# Designing a minibinder for an acidic site on a clostridial phosphoesterase

This site on a phosphoesterase from Clostridia mixes acidic side chains with tyrosines and small nonpolar residues. The chemical problem was to cover the nonpolar surface without stranding the neighboring carboxylates, which are costly to separate from water.

Target sequence, possibly one domain of the protein: MRTLIVSDTHGRHEGLELALKREKPVDLLVHLGDIGDYADYYEALADCPLEAVAGNNDFSVDLPGEQVINIDGFRIFMTHGHYYSVNYDLGELVRAAAAHDCTFAMFGHIHRPVMTTIAGITVLNPGSLSYPRQKGRQRSYMVMTTAPGEQPSVAVHYLDPAQERGSWGFRQ

Starting 70-residue binder: PLEKLKRAMSPKDWAKVERYRQRAKEAGEYREEILKQLDVMEEYLRKRYPELADELRAVFDQAREEARRQ

Modelled complex:
Amino acid sequence: MRTLIVSDTHGRHEGLELALKREKPVDLLVHLGDIGDYADYYEALADCPLEAVAGNNDFSVDLPGEQVINIDGFRIFMTHGHYYSVNYDLGELVRAAAAHDCTFAMFGHIHRPVMTTIAGITVLNPGSLSYPRQKGRQRSYMVMTTAPGEQPSVAVHYLDPAQERGSWGFRQ
Amino acid sequence: PLEKLKRAMSPKDWAKVERYRQRAKEAGEYREEILKQLDVMEEYLRKRYPELADELRAVFDQAREEARRQ
Repeated sequence: MRTLIVSDTHGRHEGLELALKREKPVDLLVHLGDIGDYADYYEALADCPLEAVAGNNDFSVDLPGEQVINIDGFRIFMTHGHYYSVNYDLGELVRAAAAHDCTFAMFGHIHRPVMTTIAGITVLNPGSLSYPRQKGRQRSYMVMTTAPGEQPSVAVHYLDPAQERGSWGFRQ
Repeated sequence: PLEKLKRAMSPKDWAKVERYRQRAKEAGEYREEILKQLDVMEEYLRKRYPELADELRAVFDQAREEARRQ
């Protein structure tokens, strides 16, 4: 399976449109929250199933606050992260994922990409497709590739060019 | 065409039709964004329900006209 992992679109769709143009065909779209009232629209844009959770800014949406999904036998804890002090550290998030027998935890909220392993749990944040907060402020997403019984592959992708791309072509 | 769509579509997909008809009525300053979303949603649903293509086009044409009047 190819899974497109995105978060924190905040009512701006251009990042997802570009990500889909680059990465289609996609088998599953995962959105980690602050999706607004656009889950149906994103399912239509992606033309594949959507799994989403509600973020701290998602009022009056018909989405779970958290959920566990299964991708090719891998249990994945999905949360926006605002319940777990993720600006401070990832300990609470990792404990929650472990309590649900997950080997993956996916979150959003902080608007910066994260890919790390803590206590045997792979922790992923795709960053924001709209309002990146990390140094460099490139919009980002992730692609996860899975097959039954095989190790998952996850890659971070950036929509905005590397700082040096434009400068090396036009240095004066 | 609404009655045929409601009978023939899954409840989840019918809810999408209802949602976007309502968004068209409330488009206001977001008219151009809503028109784009209506086009994307119609294309998606017509692929899933090719036997309902004419009915879907009629309903989404009405929604686009409603959005343009906002």

All structures and outcomes here were computed, and none rests on a binding measurement. Each variant was built on, and compared with, the best design so far, called the template.

## 1. K16Y/R23K

In the binder's second helix, K16 packed on target D40 and formed a salt bridge with E43, while R23 held target D37 by both side chain and backbone. The variant underperformed badly in silico. Y16 still packed on D40 and hydrogen-bonded to E43, but K23 only grazed D37. Weakening both charge pairings together may have been the cost.

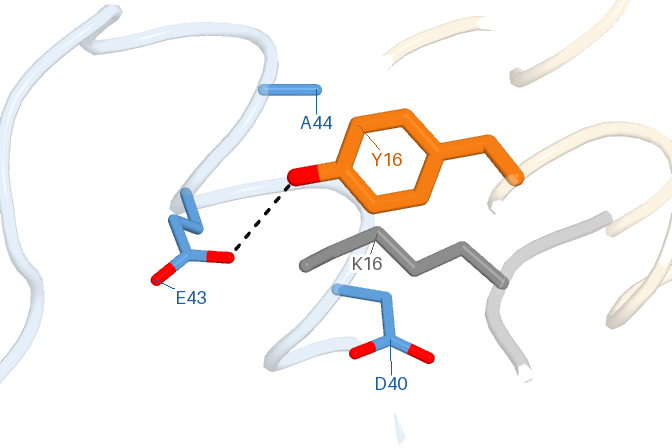
K16Y near target D40, E43 and A44, with the old side chain gray, the new one orange and target residues blue. Here and below, any dashes link polar atoms that lie close in one sampled model; the discussion ignores those that don't recur across predictions.

## 2. K4Q/K12H/R23K/Q37M

Binder K4, in the first helix, had no steady contact; K12 and R23 paired with target E43 and D37; and Q37, in the third helix, packed on target Y41. Predicted binding was essentially unchanged, and the template stayed. H12 hydrogen-bonded to E43, K23 kept the salt bridge to D37, and M37 covered target Y38 as well as Y41. Small gains and losses may have cancelled.

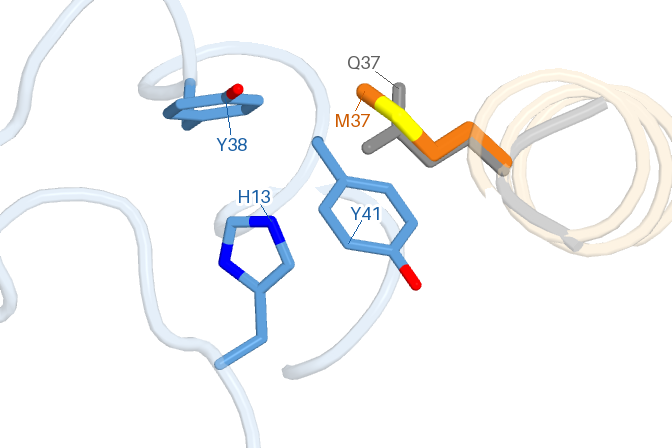
Q37M beside target H13, Y38 and Y41.

## 3. Q37P/Y44H

Both positions lay in the binder's third helix, Q37 against target Y41 and Y44 against target A44 and D47. The pair was predicted to diminish binding sharply. P37 still touched Y41, but H44 no longer reached D47, and binder K12 and E33 lost their links to target E43 and H13. Proline lacks the backbone NH that a helix uses, so distortion may have compounded the smaller ring's reduced coverage.

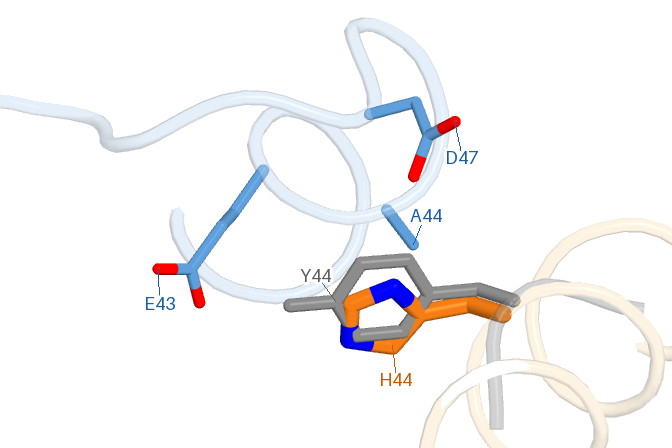
Y44H beside target E43, A44 and D47.

## 4. K16M/R23K/Y30R/M41I

Binder K16 engaged target D40 and E43, R23 held target D37, and M41 packed on target D40 and A44. Binder Y30, in a loop, had no steady partner. This variant outperformed the template by a wide margin in silico and replaced it.

R30 added a salt bridge to target D37 and a hydrogen bond to Y38. M16 packed on D40 and E43, while K23 and I41 preserved their predecessors' contacts. Elsewhere, binder Y20 settled on D40, and E33 switched from target H13 to Y38. The gain came despite binder K36 losing target E17 and binder D13 approaching the like-charged E43. The new loop anchor and methionine packing were plausible causes, though neither was isolated.

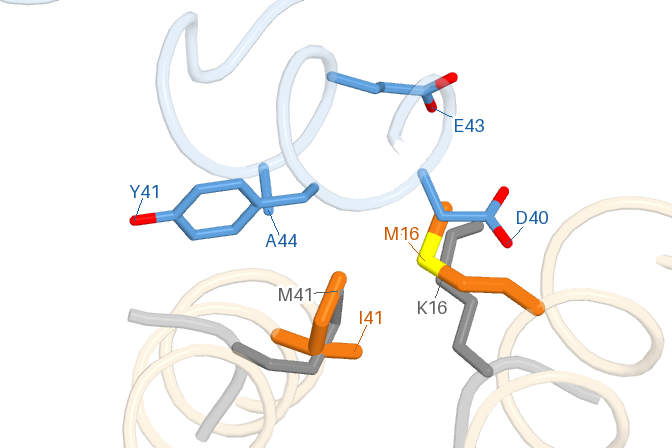
M41I and K16M among target D40, Y41, E43 and A44.

## 5. K12R/M16F/K23S/Q37E

In the new template, K12 and K23 paired with target E43 and D37, M16 lay on target D40 and E43, and Q37 touched both target tyrosines. Predicted binding fell steeply. No reliable bound arrangement emerged, but removing a positive charge and adding a negative one probably suited this acidic surface poorly.

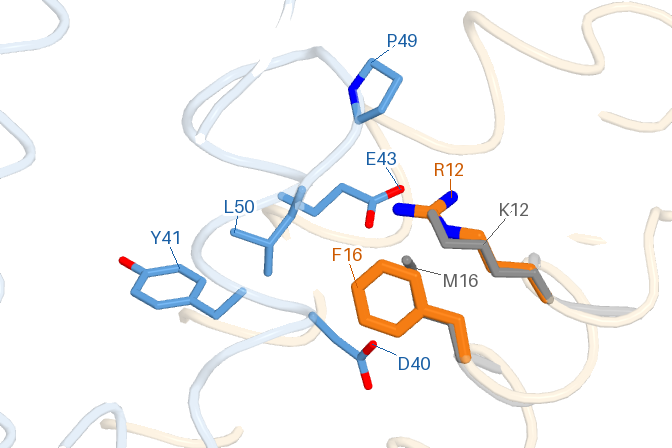
M16F and K12R, with the variant laid onto the earlier pose, near target D40, Y41, E43, P49 and L50.

## 6. R19I/E33N/I41V/Y44T

Binder R19 paired with target D40, E33 bonded to target Y38, and I41 packed on target D40 and A44. Binder Y44 now hydrogen-bonded to target E43 besides covering A44 and D47. The variant underperformed severely in silico and could not be placed with confidence. Every replacement shortened a contacting side chain, which may have left too little interface.

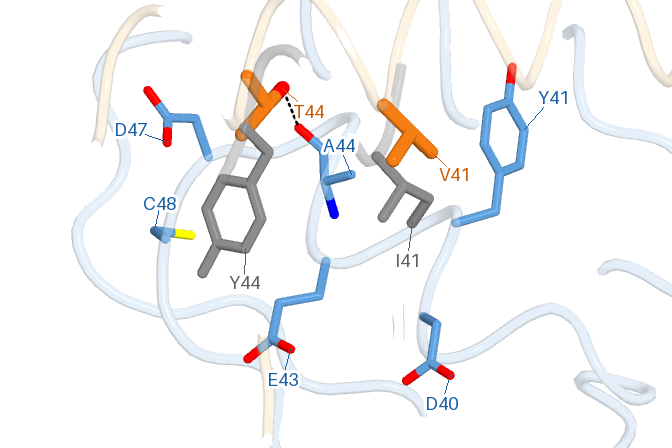
Y44T and I41V near target D40, Y41, E43, A44, D47 and C48.

## 7. E33Y/Y44R

Binder E33 and Y44 sat toward opposite ends of the third helix's contact face, on target Y38 and on target E43, A44 and D47, respectively. A large loss of binding was predicted. The binder's position was uncertain, so contacts offered no explanation, but adding positive charge was evidently not enough.

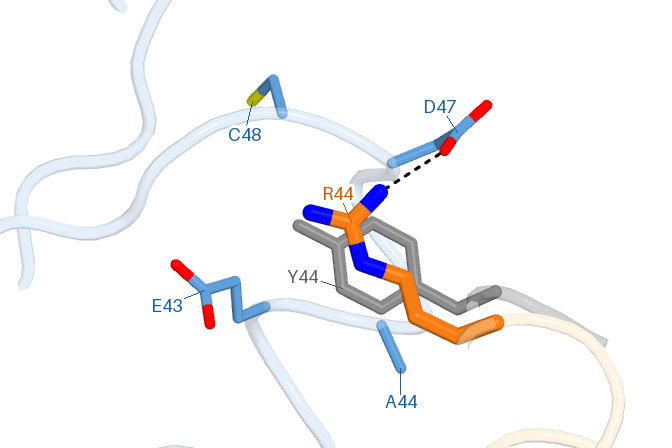
Y44R near target E43, A44, D47 and C48.

## 8. R19M/Y44L

Binder R19 and Y44 supplied polar partners for target D40 and E43. In silico, the variant greatly underperformed the template. It found no dependable binding mode, perhaps because neither nonpolar replacement could satisfy a carboxylate.

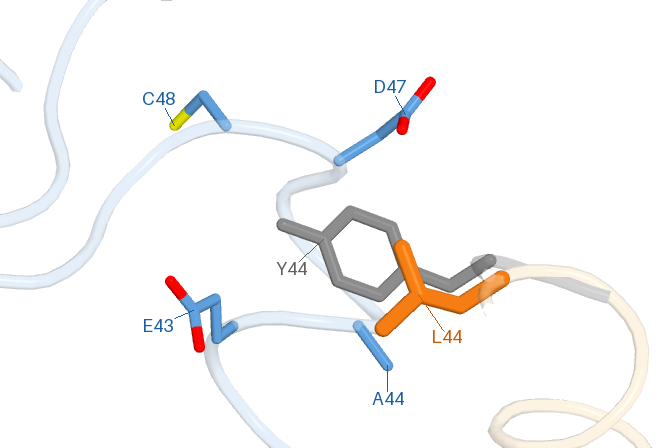
Y44L near target E43, A44, D47 and C48.

## 9. K12R/M16K/R30N/Q37M

Binder K12 and M16 met target E43, R30 linked target D37 and Y38, and Q37 rested on the target tyrosines. These replacements were predicted to diminish binding greatly. R12 kept the E43 salt bridge, K16 paired with D40 and E43, and M37 also reached target H13. However, N30 made no steady contact, and K23 lost the backbone of D37. Salt bridges gained elsewhere apparently could not make up for the loop anchor and methionine.

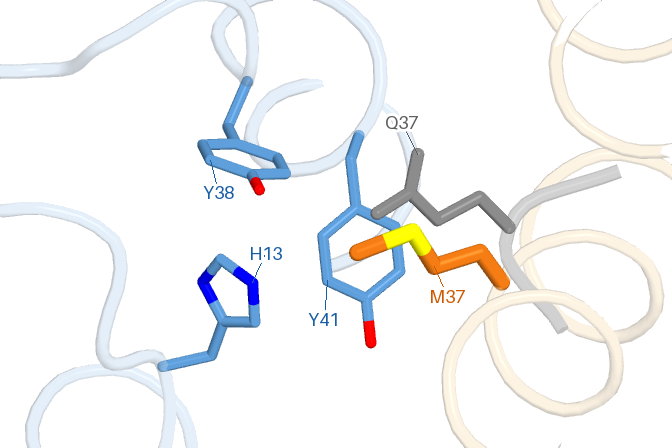
Q37M near target H13, Y38 and Y41.

## 10. K12S/Y20S/K23L/Y44H

Binder K12 and Y44 bonded to target E43, Y20 packed on target D40, and K23 held target D37. The variant underperformed heavily in silico. It adopted a different pose, with S12 near target G11, H13 and Y38, and H44 on target D37 and D40. S20 and L23 made little or no contact. Removing several anchors probably left the original orientation unsupported.

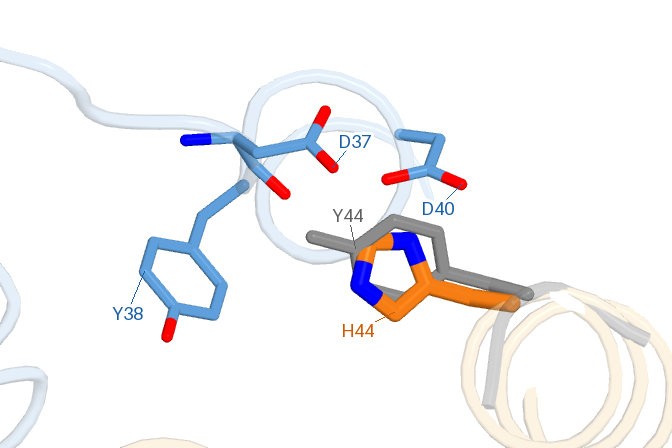
Y44H, with the old binder laid onto the new pose, near target D37, Y38 and D40.

## 11. M16R/Y20D/I41A/Y44F

Binder M16, Y20 and I41 all packed on target D40, and Y44 bonded to target E43. Modelled binding was much weaker, with no trustworthy pose. An aspartate near D40, a gap left by alanine and the missing tyrosine hydroxyl were all possible liabilities.

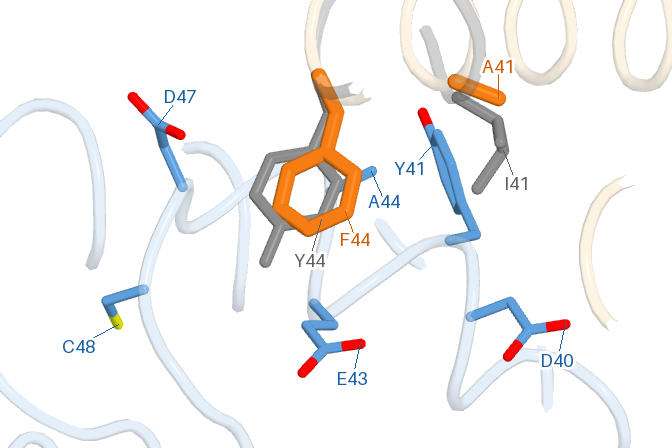
Y44F and I41A near target D40, Y41, E43, A44, D47 and C48.

## 12. K23N/V40Y

Binder K23 held target D37, while V40 nestled against target Y41, A44 and L45. Together the replacements were predicted to diminish binding drastically. The complex could not be modelled confidently. Tyrosine may have overfilled the valine's nonpolar niche, while asparagine removed the charge facing D37.

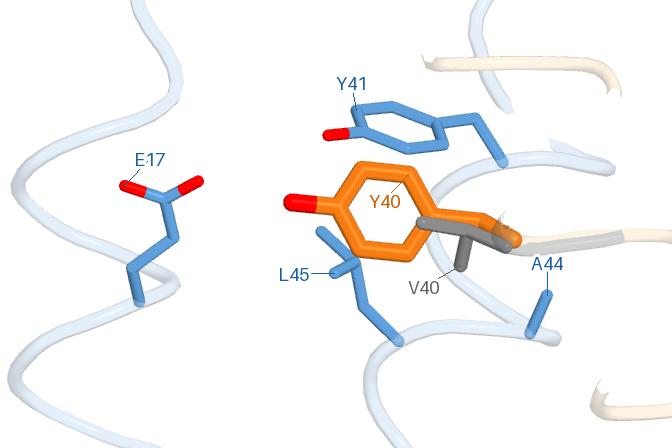
V40Y, with the variant laid onto the earlier pose, near target E17, Y41, A44 and L45.

## 13. M16K/K25R/E29D/Q37M

Binder M16 packed on target D40 and E43, and Q37 on target Y38 and Y41; K25 and E29 had no steady contacts. The variant underperformed in silico, clearly but not drastically. R25 and D29 stayed unengaged, and M37 touched the same tyrosines. K16 traded packing on E43 for a salt bridge, suggesting, without isolating the effect, that methionine fitted better.

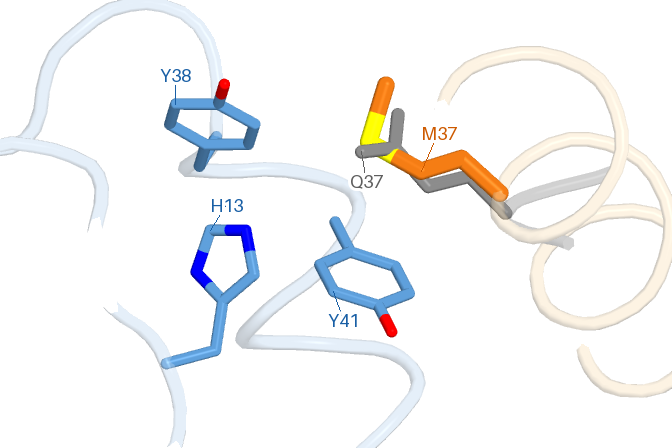
Q37M with target H13, Y38 and Y41.

## 14. R19F/Y44F

Binder R19 paired with target D40, and Y44 spanned target E43, A44 and D47. Predicted binding dropped far below the template's. F19 packed on target D37 instead, and F44 retained E43 and A44 but lost the hydrogen bond and the D47 contact. Binder K23 also released the D37 backbone. Aromatic packing seemed a poor substitute for the polar bonds.

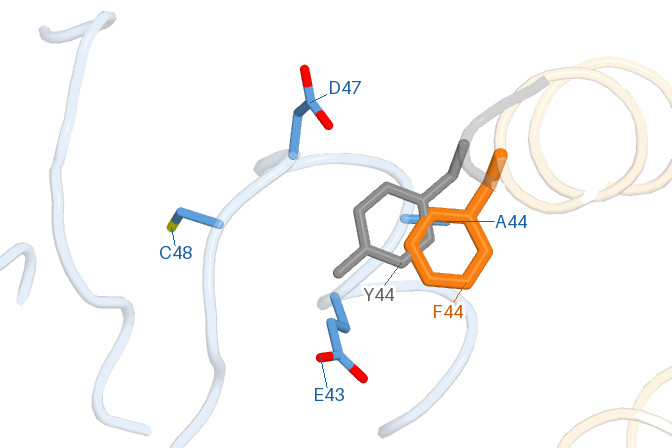
Y44F beside target E43, A44, D47 and C48.

## 15. Y20W/K23L/R30K/Y44R

Binder Y20 touched target D40, K23 and R30 converged on target D37, and Y44 covered target E43, A44 and D47. The result underperformed by a large margin in silico. W20 packed on target D40 and Y41, and R44 paired with D47 but left E43. Neither L23 nor K30 held a steady contact. Although binder R19 shifted toward D37, losing that residue's usual partners probably outweighed the gains.

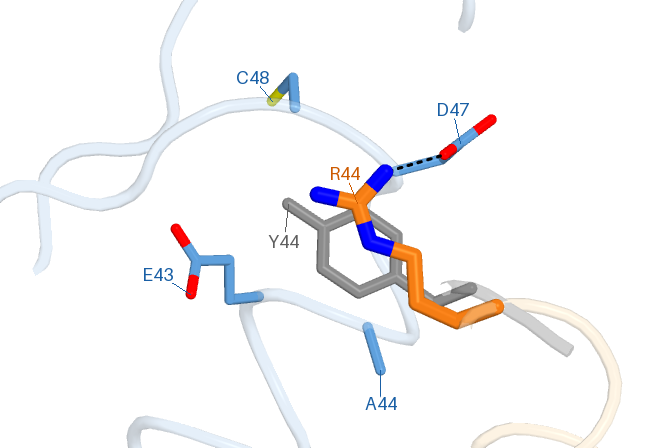
Y44R beside target E43, A44, D47 and C48.

## 16. K12H/Y20L

Binder K12 formed a salt bridge with target E43, and Y20 packed on target D40. The pair was predicted to boost binding, by a plain rather than large margin, and became the template. H12 both hydrogen-bonded to and packed on E43. L20 had no steady contact, but binder I41 gained target Y41, while K23 lost its packing on D37 and kept its polar bonds. Subtle repacking may have helped, though the contacts did not show which replacement mattered.

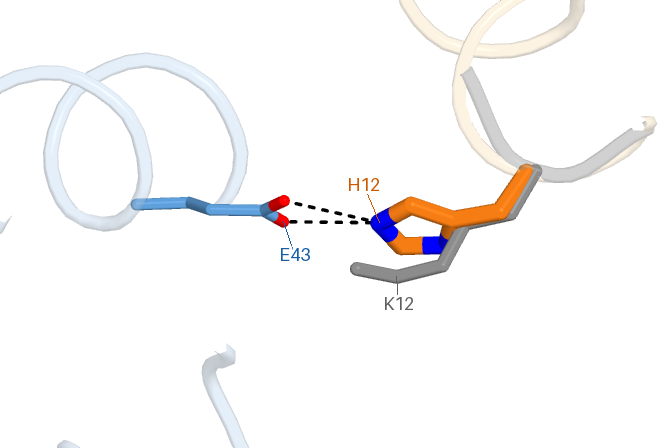
K12H beside target E43.

## The final design

Variant 16 was the best overall, carrying K12H/K16M/Y20L/R23K/Y30R/M41I. It far outperformed the starting binder in silico, with a confidently predicted interface.

Final sequence: PLEKLKRAMSPHDWAMVERLRQKAKEAGERREEILKQLDVIEEYLRKRYPELADELRAVFDQAREEARRQ

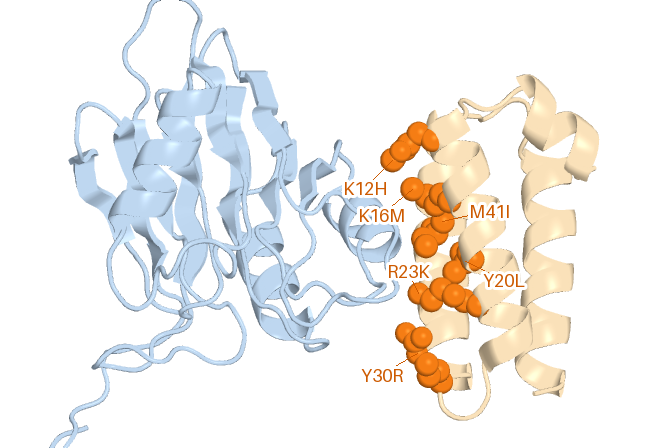
The final complex, with the target pale blue, the binder pale orange and side chains that differ from the start as orange spheres.

## What this target wants from a binder

The predictions favored a compact nonpolar center, with binder V40 and I41 against target Y41 and A44, and V40 also reaching L45. Beside it, binder Q37 and E33 covered target Y38. Positive side chains met the aspartates: binder K23 and R30 at target D37, R19 at D40, and K47 at D47, although K47 was never varied.

Around target E43, the models favored neutral side chains that packed or hydrogen-bonded: binder H12, M16 and Y44. Every variant that replaced Y44 fared far worse in silico, though always alongside other replacements. Binder position 20 needed no steady contact.

The predictions argued against removing the positive charges at binder positions 19, 23 and 30, shortening R30 to lysine, putting proline in the third helix, enlarging V40 or adding acids to the binding face. Since no replacement was tested alone, these preferences remain inferences. Together they favored charge placed precisely and backed by close packing over simply adding salt bridges.